Sequence changes in a minibinder against a hydrolase

The target is a hydrolase, or possibly one domain of it. Its binding site lies mostly on helices, where hydrophobic side chains sit among positively charged ones.

Target sequence: MATLRAPRPERATSMPERIYLAGPMSPASFGLSEAPSDWDWNHPAFNRLAAQYRAQGYEVVNPAELDAEAGDVGDLEWHEYLRRDIKVLADCTRIVMLPGWHNSKGARLEHYIASELGFEVDYL

Starting binder, 93 residues: SKEEDEKKLQAIRDKYAPARKKIEAKYDKKFLPIGKEIVKAIKNGKLTEKKLDEIEEKLKVVDHADDKEDNKVLAPQDKETAKEKAKQAKENQ

The predicted pose of the binder on its target:
Amino acid sequence: MATLRAPRPERATSMPERIYLAGPMSPASFGLSEAPSDWDWNHPAFNRLAAQYRAQGYEVVNPAELDAEAGDVGDLEWHEYLRRDIKVLADCTRIVMLPGWHNSKGARLEHYIASELGFEVDYL
Amino acid sequence: SKEEDEKKLQAIRDKYAPARKKIEAKYDKKFLPIGKEIVKAIKNGKLTEKKLDEIEEKLKVVDHADDKEDNKVLAPQDKETAKEKAKQAKENQ
Repeated sequence: MATLRAPRPERATSMPERIYLAGPMSPASFGLSEAPSDWDWNHPAFNRLAAQYRAQGYEVVNPAELDAEAGDVGDLEWHEYLRRDIKVLADCTRIVMLPGWHNSKGARLEHYIASELGFEVDYL
Repeated sequence: SKEEDEKKLQAIRDKYAPARKKIEAKYDKKFLPIGKEIVKAIKNGKLTEKKLDEIEEKLKVVDHADDKEDNKVLAPQDKETAKEKAKQAKENQ
């Protein structure tokens, strides 16, 4: 007993779109020589965008959330943050460049990597 | 008007653009070979912890660039922009 069925999905089955958010966080990326006492590392902008994309059904990798989960926002060296971020970027399919990303050396490097890997690239 | 305000802010950006491009080119030249190594490792399925250790050390060396010299260029632009935005806020009250 065997029946051949050819169920048709309503739409093409796709891998989840997994978005990486890239942009400026450090005071230097904003042209500041010193951090203001209330510097927020631009986390509100990242977190707002992550919520917006998740509401649209995307899976989102948000470096601001990764920093907050580590509990030491701004406490690691730049290369340590970037090592972590390269690992998670490699598993994404889309990158979203926040305003001011040209001023961030990390974001420019992530943009290069994503572009060479064939990611969809969105600019805000 | 908003258009006149934006033109003034753009003029400040244009004033500093050559210096900013020089800074960006300096960093991009140093980071590009590392970026190529990362892409190659990902495409070949070889982004191992050992490879990440090697890449991180290279990133650390490049990150030792003297950011103080870069800030000498970036800080004046930031100050000039803030001054202009403050002036525009007063004029729009």

At the start, binder helix 1 lies against target Arg108, Tyr112 and Ile113, while helix 2 meets target Trp78, His79 and Arg83. All structures and binding outcomes here are computer predictions, not measurements. Mutations are always in the binder, and each variant is built on and compared with the working design, the best one so far.

Is Gly35Trp + Lys60His a better binder, a worse binder, or equivalent?

Result: Equivalent, as predicted. On helix 1, Gly35 only grazes the target, whereas tryptophan rests against target Arg108, Leu109 and Tyr112. On helix 2, His60 keeps the lysine's contact with target His79 and adds a hydrogen bond. Losses may offset these gains: binder Glu56 gives up its hydrogen bond to that histidine, and binder Leu59 leaves target Trp78 and Leu82.

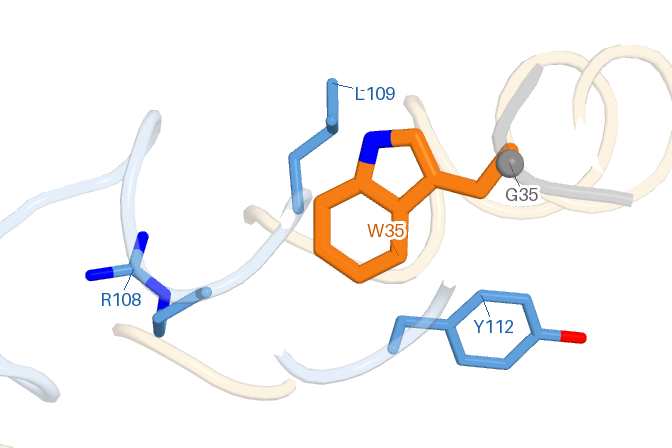
Gly35Trp beside target Arg108, Leu109 and Tyr112, with the old side chain gray, the new one orange and target residues blue. Here and below, any dashes link polar atoms that lie close in one sampled model; only those that persist from model to model count as bonds in the text.

Does binding get worse or better with Asp53Asn + Lys60Ala?

Result: Most likely neither, by the prediction. On helix 2, position 53 trades a salt bridge to target Arg83 for a hydrogen bond, and Ala60 still touches target His79. Neither charge seems essential.

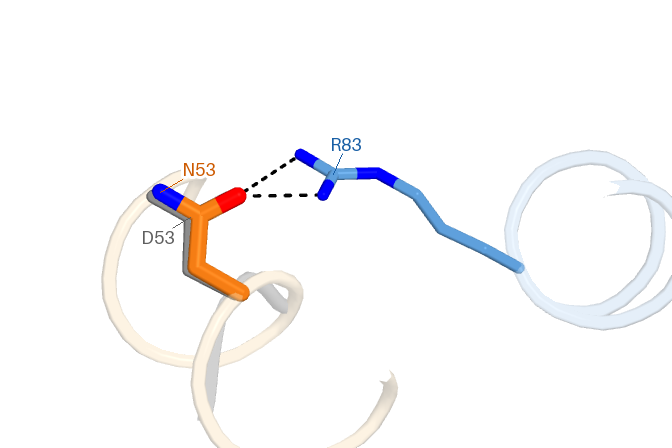
Asp53Asn beside target Arg83.

Is it true that Leu59Ile binds more poorly than the working design?

Result: No, predicted binding is comparable. Isoleucine keeps this helix 2 position against target Trp78 and Leu82 and also reaches His79. The binder shifts and its Phe31 leaves target Lys105, but a similar hydrophobic side chain appears acceptable.

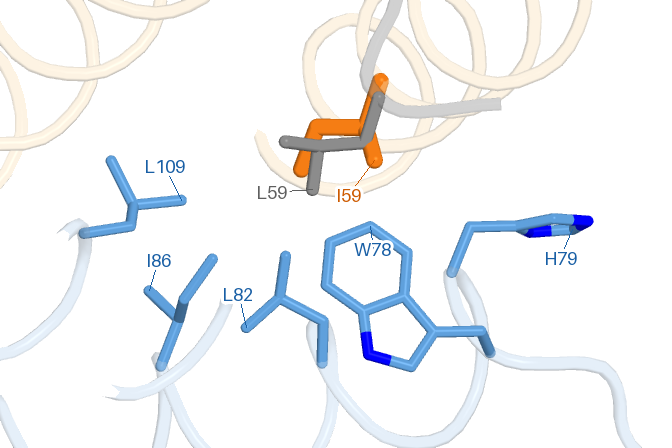
Leu59Ile among target Trp78, His79, Leu82, Ile86 and Leu109.

How does Lys36Ala compare: better, worse, or equivalent?

Result: Equivalent in modelled binding. Shortening this helix 1 side chain removes most of its contact with target Tyr112, which suggests that the contact contributes little.

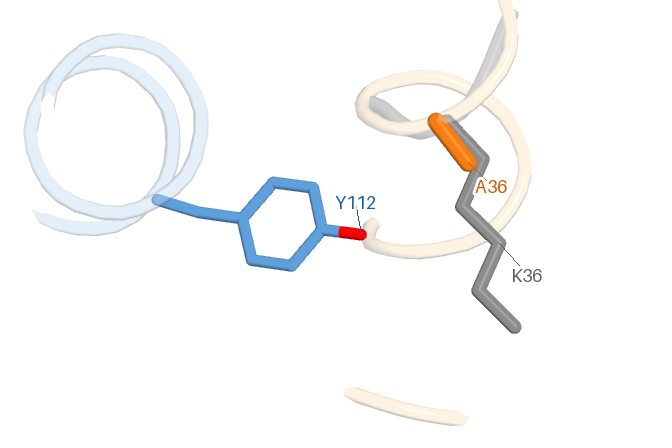
Lys36Ala beside target Tyr112.

Does Leu59His + Asp78Asn weaken or strengthen binding?

Result: Binding is expected to weaken. Both sit on helix 2. His59 retains the leucine's neighbors and hydrogen-bonds to target Trp78, but binder Phe31 and Asp63 lose contact with that ring. Binder position 78 only skims the target loop around Gly31, before and after. A polar group may disturb the hydrophobic cluster, though neither mutation is tested alone.

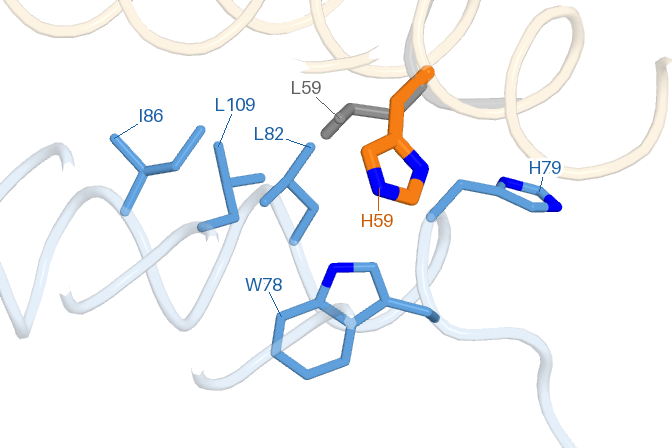
Leu59His among target Trp78, His79, Leu82, Ile86 and Leu109.

A colleague thinks Arg20Glu + Glu56Thr binds more poorly than the working design. Do you agree?

Result: No, computed binding is comparable. Position 20 on helix 1 has no lasting target contact in either form. On helix 2, Thr56 still touches target His79 and Arg83, without the glutamate's hydrogen bond and salt bridge. Removing a negative charge near target Glu80 may compensate.

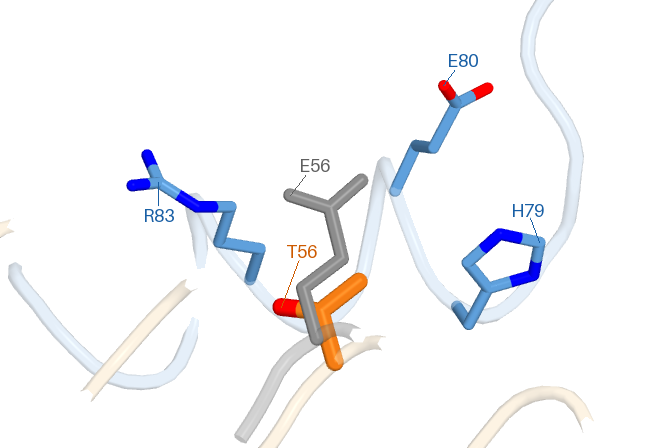
Glu56Thr beside target His79, Glu80 and Arg83.

Is Arg20Met + Asp63Ser better, worse, or equivalent?

Result: Predicted to be equivalent. Binder position 20 again stays out of the interface. Ser63 on helix 2 remains against target Trp78 but loses the salt bridge to target Lys105, which appears dispensable here.

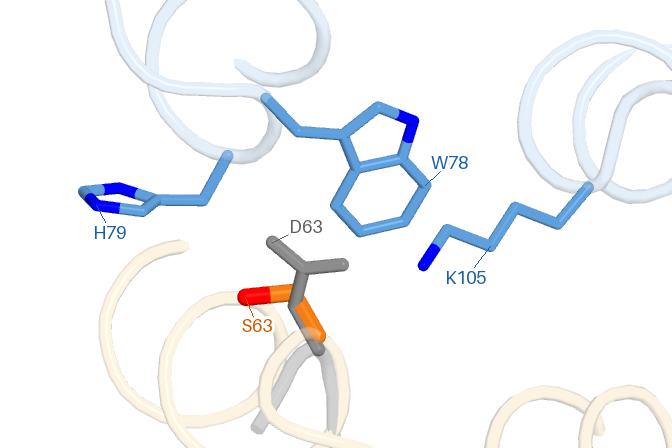
Asp63Ser beside target Trp78, His79 and Lys105.

Does binding get worse or better with Arg13Trp + Leu74Phe?

Result: Better, according to the prediction, and this becomes the working design. Arg13 on helix 1 has no stable partner, while tryptophan hydrogen-bonds to the backbone of target Gly31 and lies against target Leu32 and Ser33. Position 74 on helix 2 makes no lasting contact either way. Elsewhere, binder Gln10, His64 and Lys85 gain polar contacts with target Gly31, Glu77 and Glu34, respectively. A broader interface may explain the gain, but neither mutation can be credited alone.

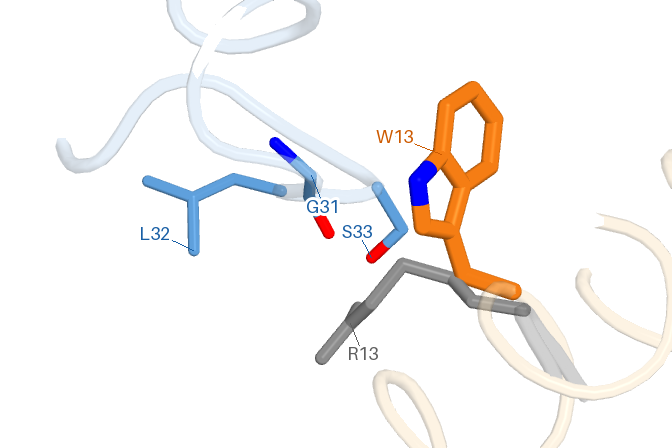
Arg13Trp beside target Gly31, Leu32 and Ser33, with the old binder laid onto the new pose.

Is it true that Lys85Glu weakens binding?

Result: No, modelled binding is comparable. Reversing this helix 2 charge replaces a salt bridge to target Glu34 with a hydrogen bond to target Ser33. Binder Gln10 and Trp13 also lose some loop contacts, apparently at little cost.

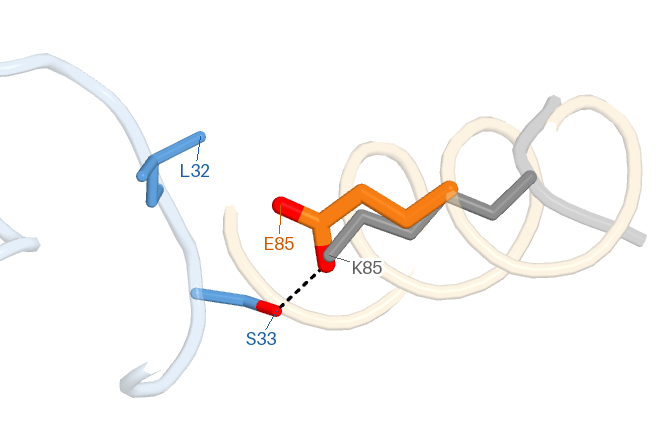
Lys85Glu beside target Leu32 and Ser33, with the old binder laid onto the new pose.

How does Glu24Asp + Ile38Thr compare: better, worse, or equivalent?

Result: A better predicted binder, and both helix 1 mutations carry forward. The shorter Asp24 settles against target Arg108, which Glu24 only brushes in the preceding design. Thr38 keeps the isoleucine's contacts with target Ile86 and Ile113, and binder Asp66 gains a salt bridge to target Lys105. Better placement of acids near positive charges is plausible, but the two mutations are not separated.

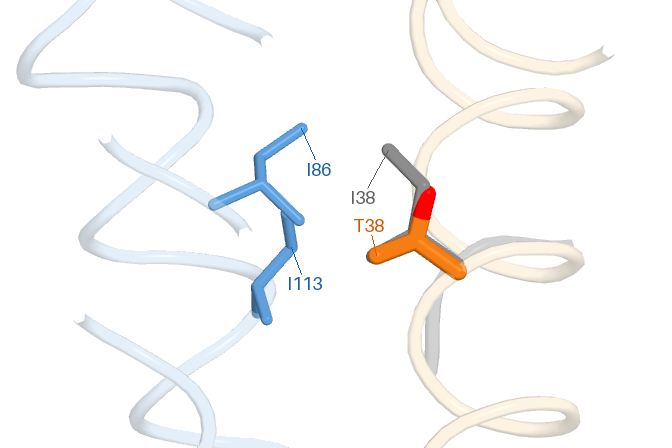
Ile38Thr beside target Ile86 and Ile113.

Does binding get worse or better with Asp28Tyr + Leu52Lys?

Result: Far worse, by the prediction. On helix 1, Tyr28 loses the aspartate's salt bridge to target Arg108 and finds no replacement. On helix 2, Leu52 lies along target Arg83 and Lys87, and lysine brings a positive charge close to that arginine. The binder shifts, and its Glu49 loses a bridge to target Lys87. Lost attraction and added repulsion may both contribute.

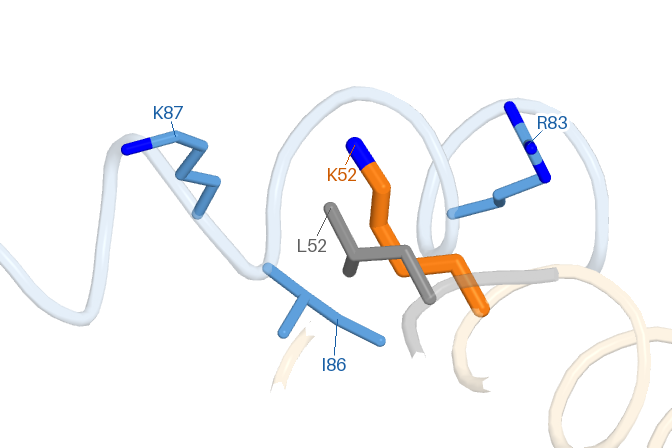
Leu52Lys beside target Arg83, Ile86 and Lys87.

A colleague expects Glu49Asp + His64Asn to bind more poorly. Does the prediction agree?

Result: No, predicted binding is comparable. On helix 2, the shorter Asp49 keeps the salt bridge to target Lys87 but loses the one to Arg83. Asn64 drops the hydrogen bond to target Glu77. Both lost links seem expendable.

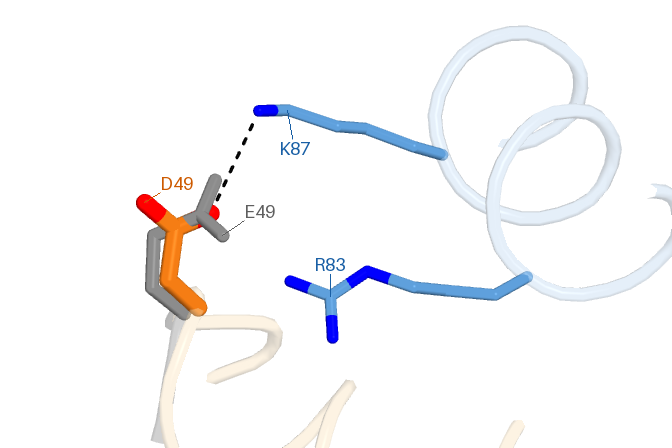
Glu49Asp beside target Arg83 and Lys87.

Is Trp13Tyr + Asp63Trp better, worse, or equivalent?

Result: Computed to be equivalent. Binder Tyr13 gives up most of the tryptophan's loop contacts, only grazing target Gly31. Binder Trp63 stays against target Trp78 but cannot form a salt bridge to target Lys105. Binder Asp24 and Asp70 now pair with that lysine, perhaps compensating.

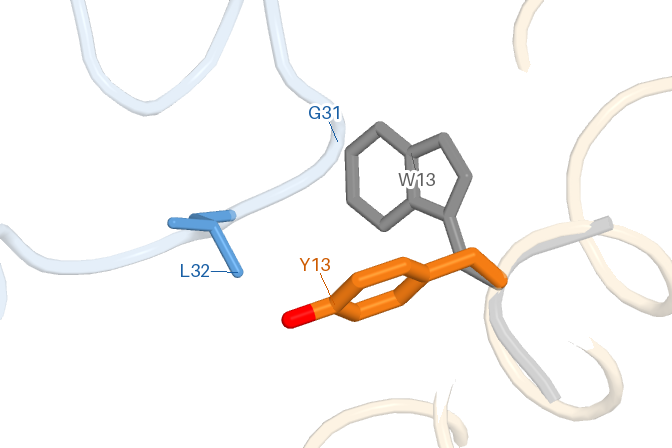
Trp13Tyr beside target Gly31 and Leu32, with the old binder laid onto the new pose.

Does Lys7Ala weaken or strengthen binding?

Result: Neither is expected. This helix 1 position has no lasting contact with the target as lysine or as alanine.

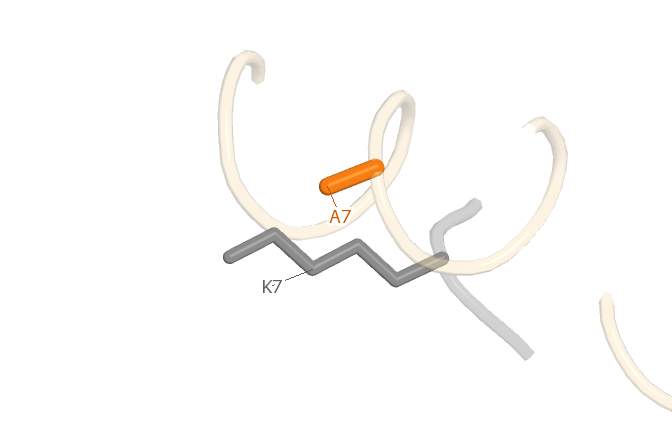
Lys7Ala, with no target residue close enough to draw.

Is it true that Asp28Pro binds more poorly than the working design?

Result: Yes, predicted binding is weaker. Proline loses the salt bridge to target Arg108 and scarcely reaches that residue. The binder shifts, and its Asp66 loses the bridge to target Lys105. Proline may also distort helix 1, but both variants lacking Asp28 fare worse, suggesting that the acid matters.

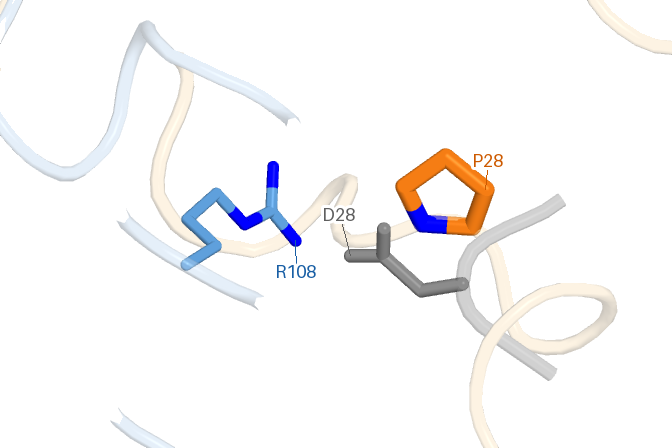
Asp28Pro beside target Arg108.

How does Lys85His compare: better, worse, or equivalent?

Result: Equivalent in the prediction. Histidine touches and hydrogen-bonds to target Glu34 in place of the salt bridge. With glutamate also tolerated, binder position 85 seems to need no particular charge.

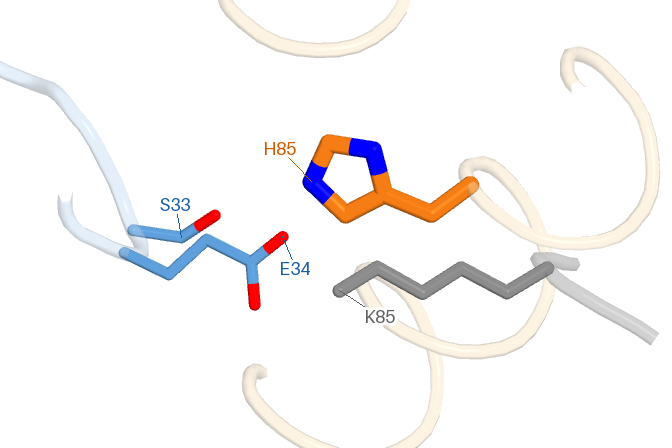
Lys85His beside target Ser33 and Glu34.

Does binding get worse or better with Val39Trp?

Result: Most likely neither, as modelled. On helix 1, tryptophan keeps the valine's contacts with target Ile113 and Glu116, reaches Leu117 and hydrogen-bonds to Tyr112. Binder Lys36 and Lys43 lose their hold on the same patch, so the bulk may merely exchange contacts.

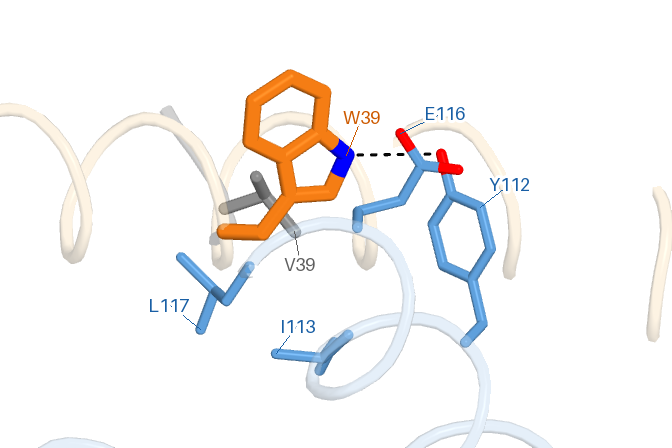
Val39Trp among target Tyr112, Ile113, Glu116 and Leu117.

A colleague thinks Leu32Phe + Asp53Val binds more poorly. Do you agree?

Result: No, expected binding is comparable. On helix 1, Phe32 keeps the contact with target Tyr112 and adds Leu109, while Val53 on helix 2 loses the salt bridge to target Arg83. The effects may cancel, or both may be small.

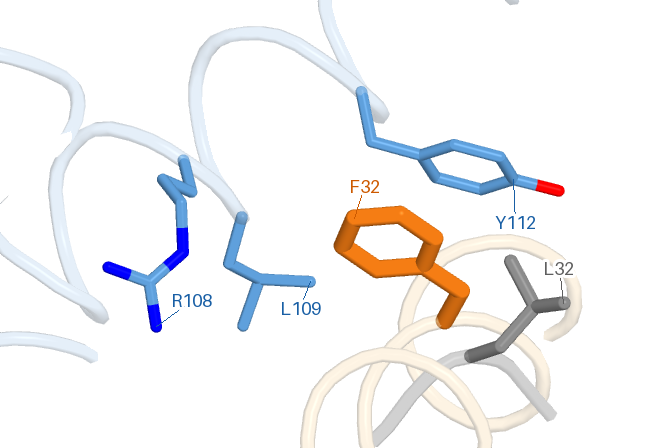
Binder Leu32Phe beside target Arg108, Leu109 and Tyr112.

Is Trp13Arg better, worse, or equivalent?

Result: Better in predicted binding, and it is kept. The restored arginine lies against target Gly31 and Leu32, without the tryptophan's backbone hydrogen bond. Binder Phe74 now settles onto target Ala28, Gly31 and Leu32. A flexible side chain at binder position 13 may give the phenylalanine access to the loop that tryptophan and tyrosine do not.

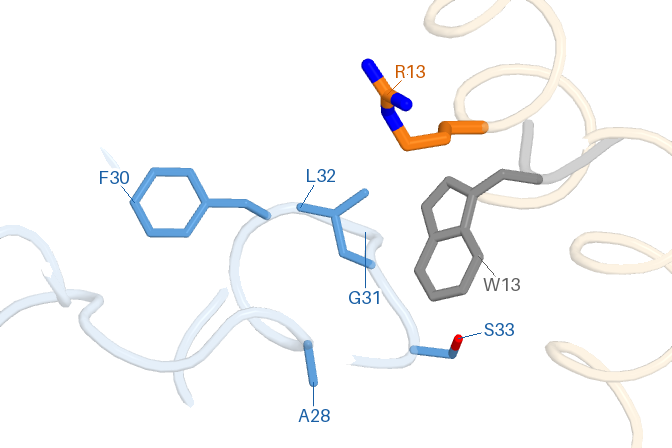
Trp13Arg beside target Ala28, Phe30, Gly31, Leu32 and Ser33.

This last variant is the best overall. It differs from the start by Glu24Asp + Ile38Thr + Leu74Phe and is predicted to bind far better, with a confidently modelled interface.

Final sequence: SKEEDEKKLQAIRDKYAPARKKIDAKYDKKFLPIGKETVKAIKNGKLTEKKLDEIEEKLKVVDHADDKEDNKVFAPQDKETAKEKAKQAKENQ

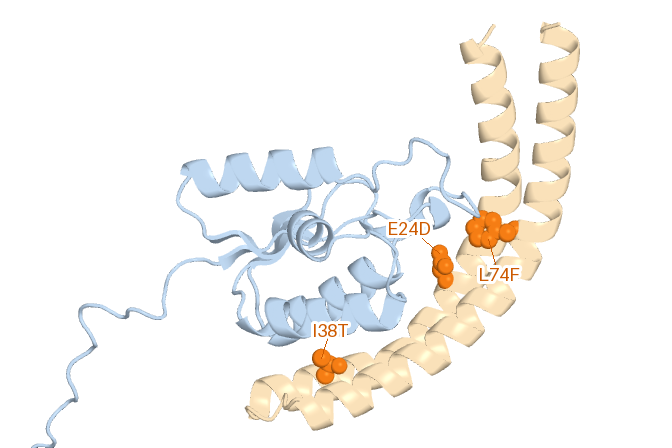
The final complex, with the target pale blue, the binder pale orange and side chains that differ from the start as orange spheres.

The predictions favor a binder that meets this target's positive charges with acids. Binder Asp28, joined by Asp24 at target Arg108, has the clearest support. Acids at binder positions 49, 53 and 56 face target Arg83, and those at 63, 66 and 67 face target Lys105. Within these two groups, losing a single bridge is tolerated.

They also favor hydrophobic side chains at binder positions 31 and 59 against target Trp78, leucine at 52 along target Arg83 and Lys87, and phenylalanine at 74 on the target loop, accompanied by arginine at 13. Binder Leu32, Thr38, Val39 and Ile42 cover the patch around target Ile113, where variants with larger rings on helix 1 bring no predicted gain. The changes to avoid are proline or loss of the acid at 28, positive charge at 52 and a polar ring at 59, although the last two are seen only in paired mutations.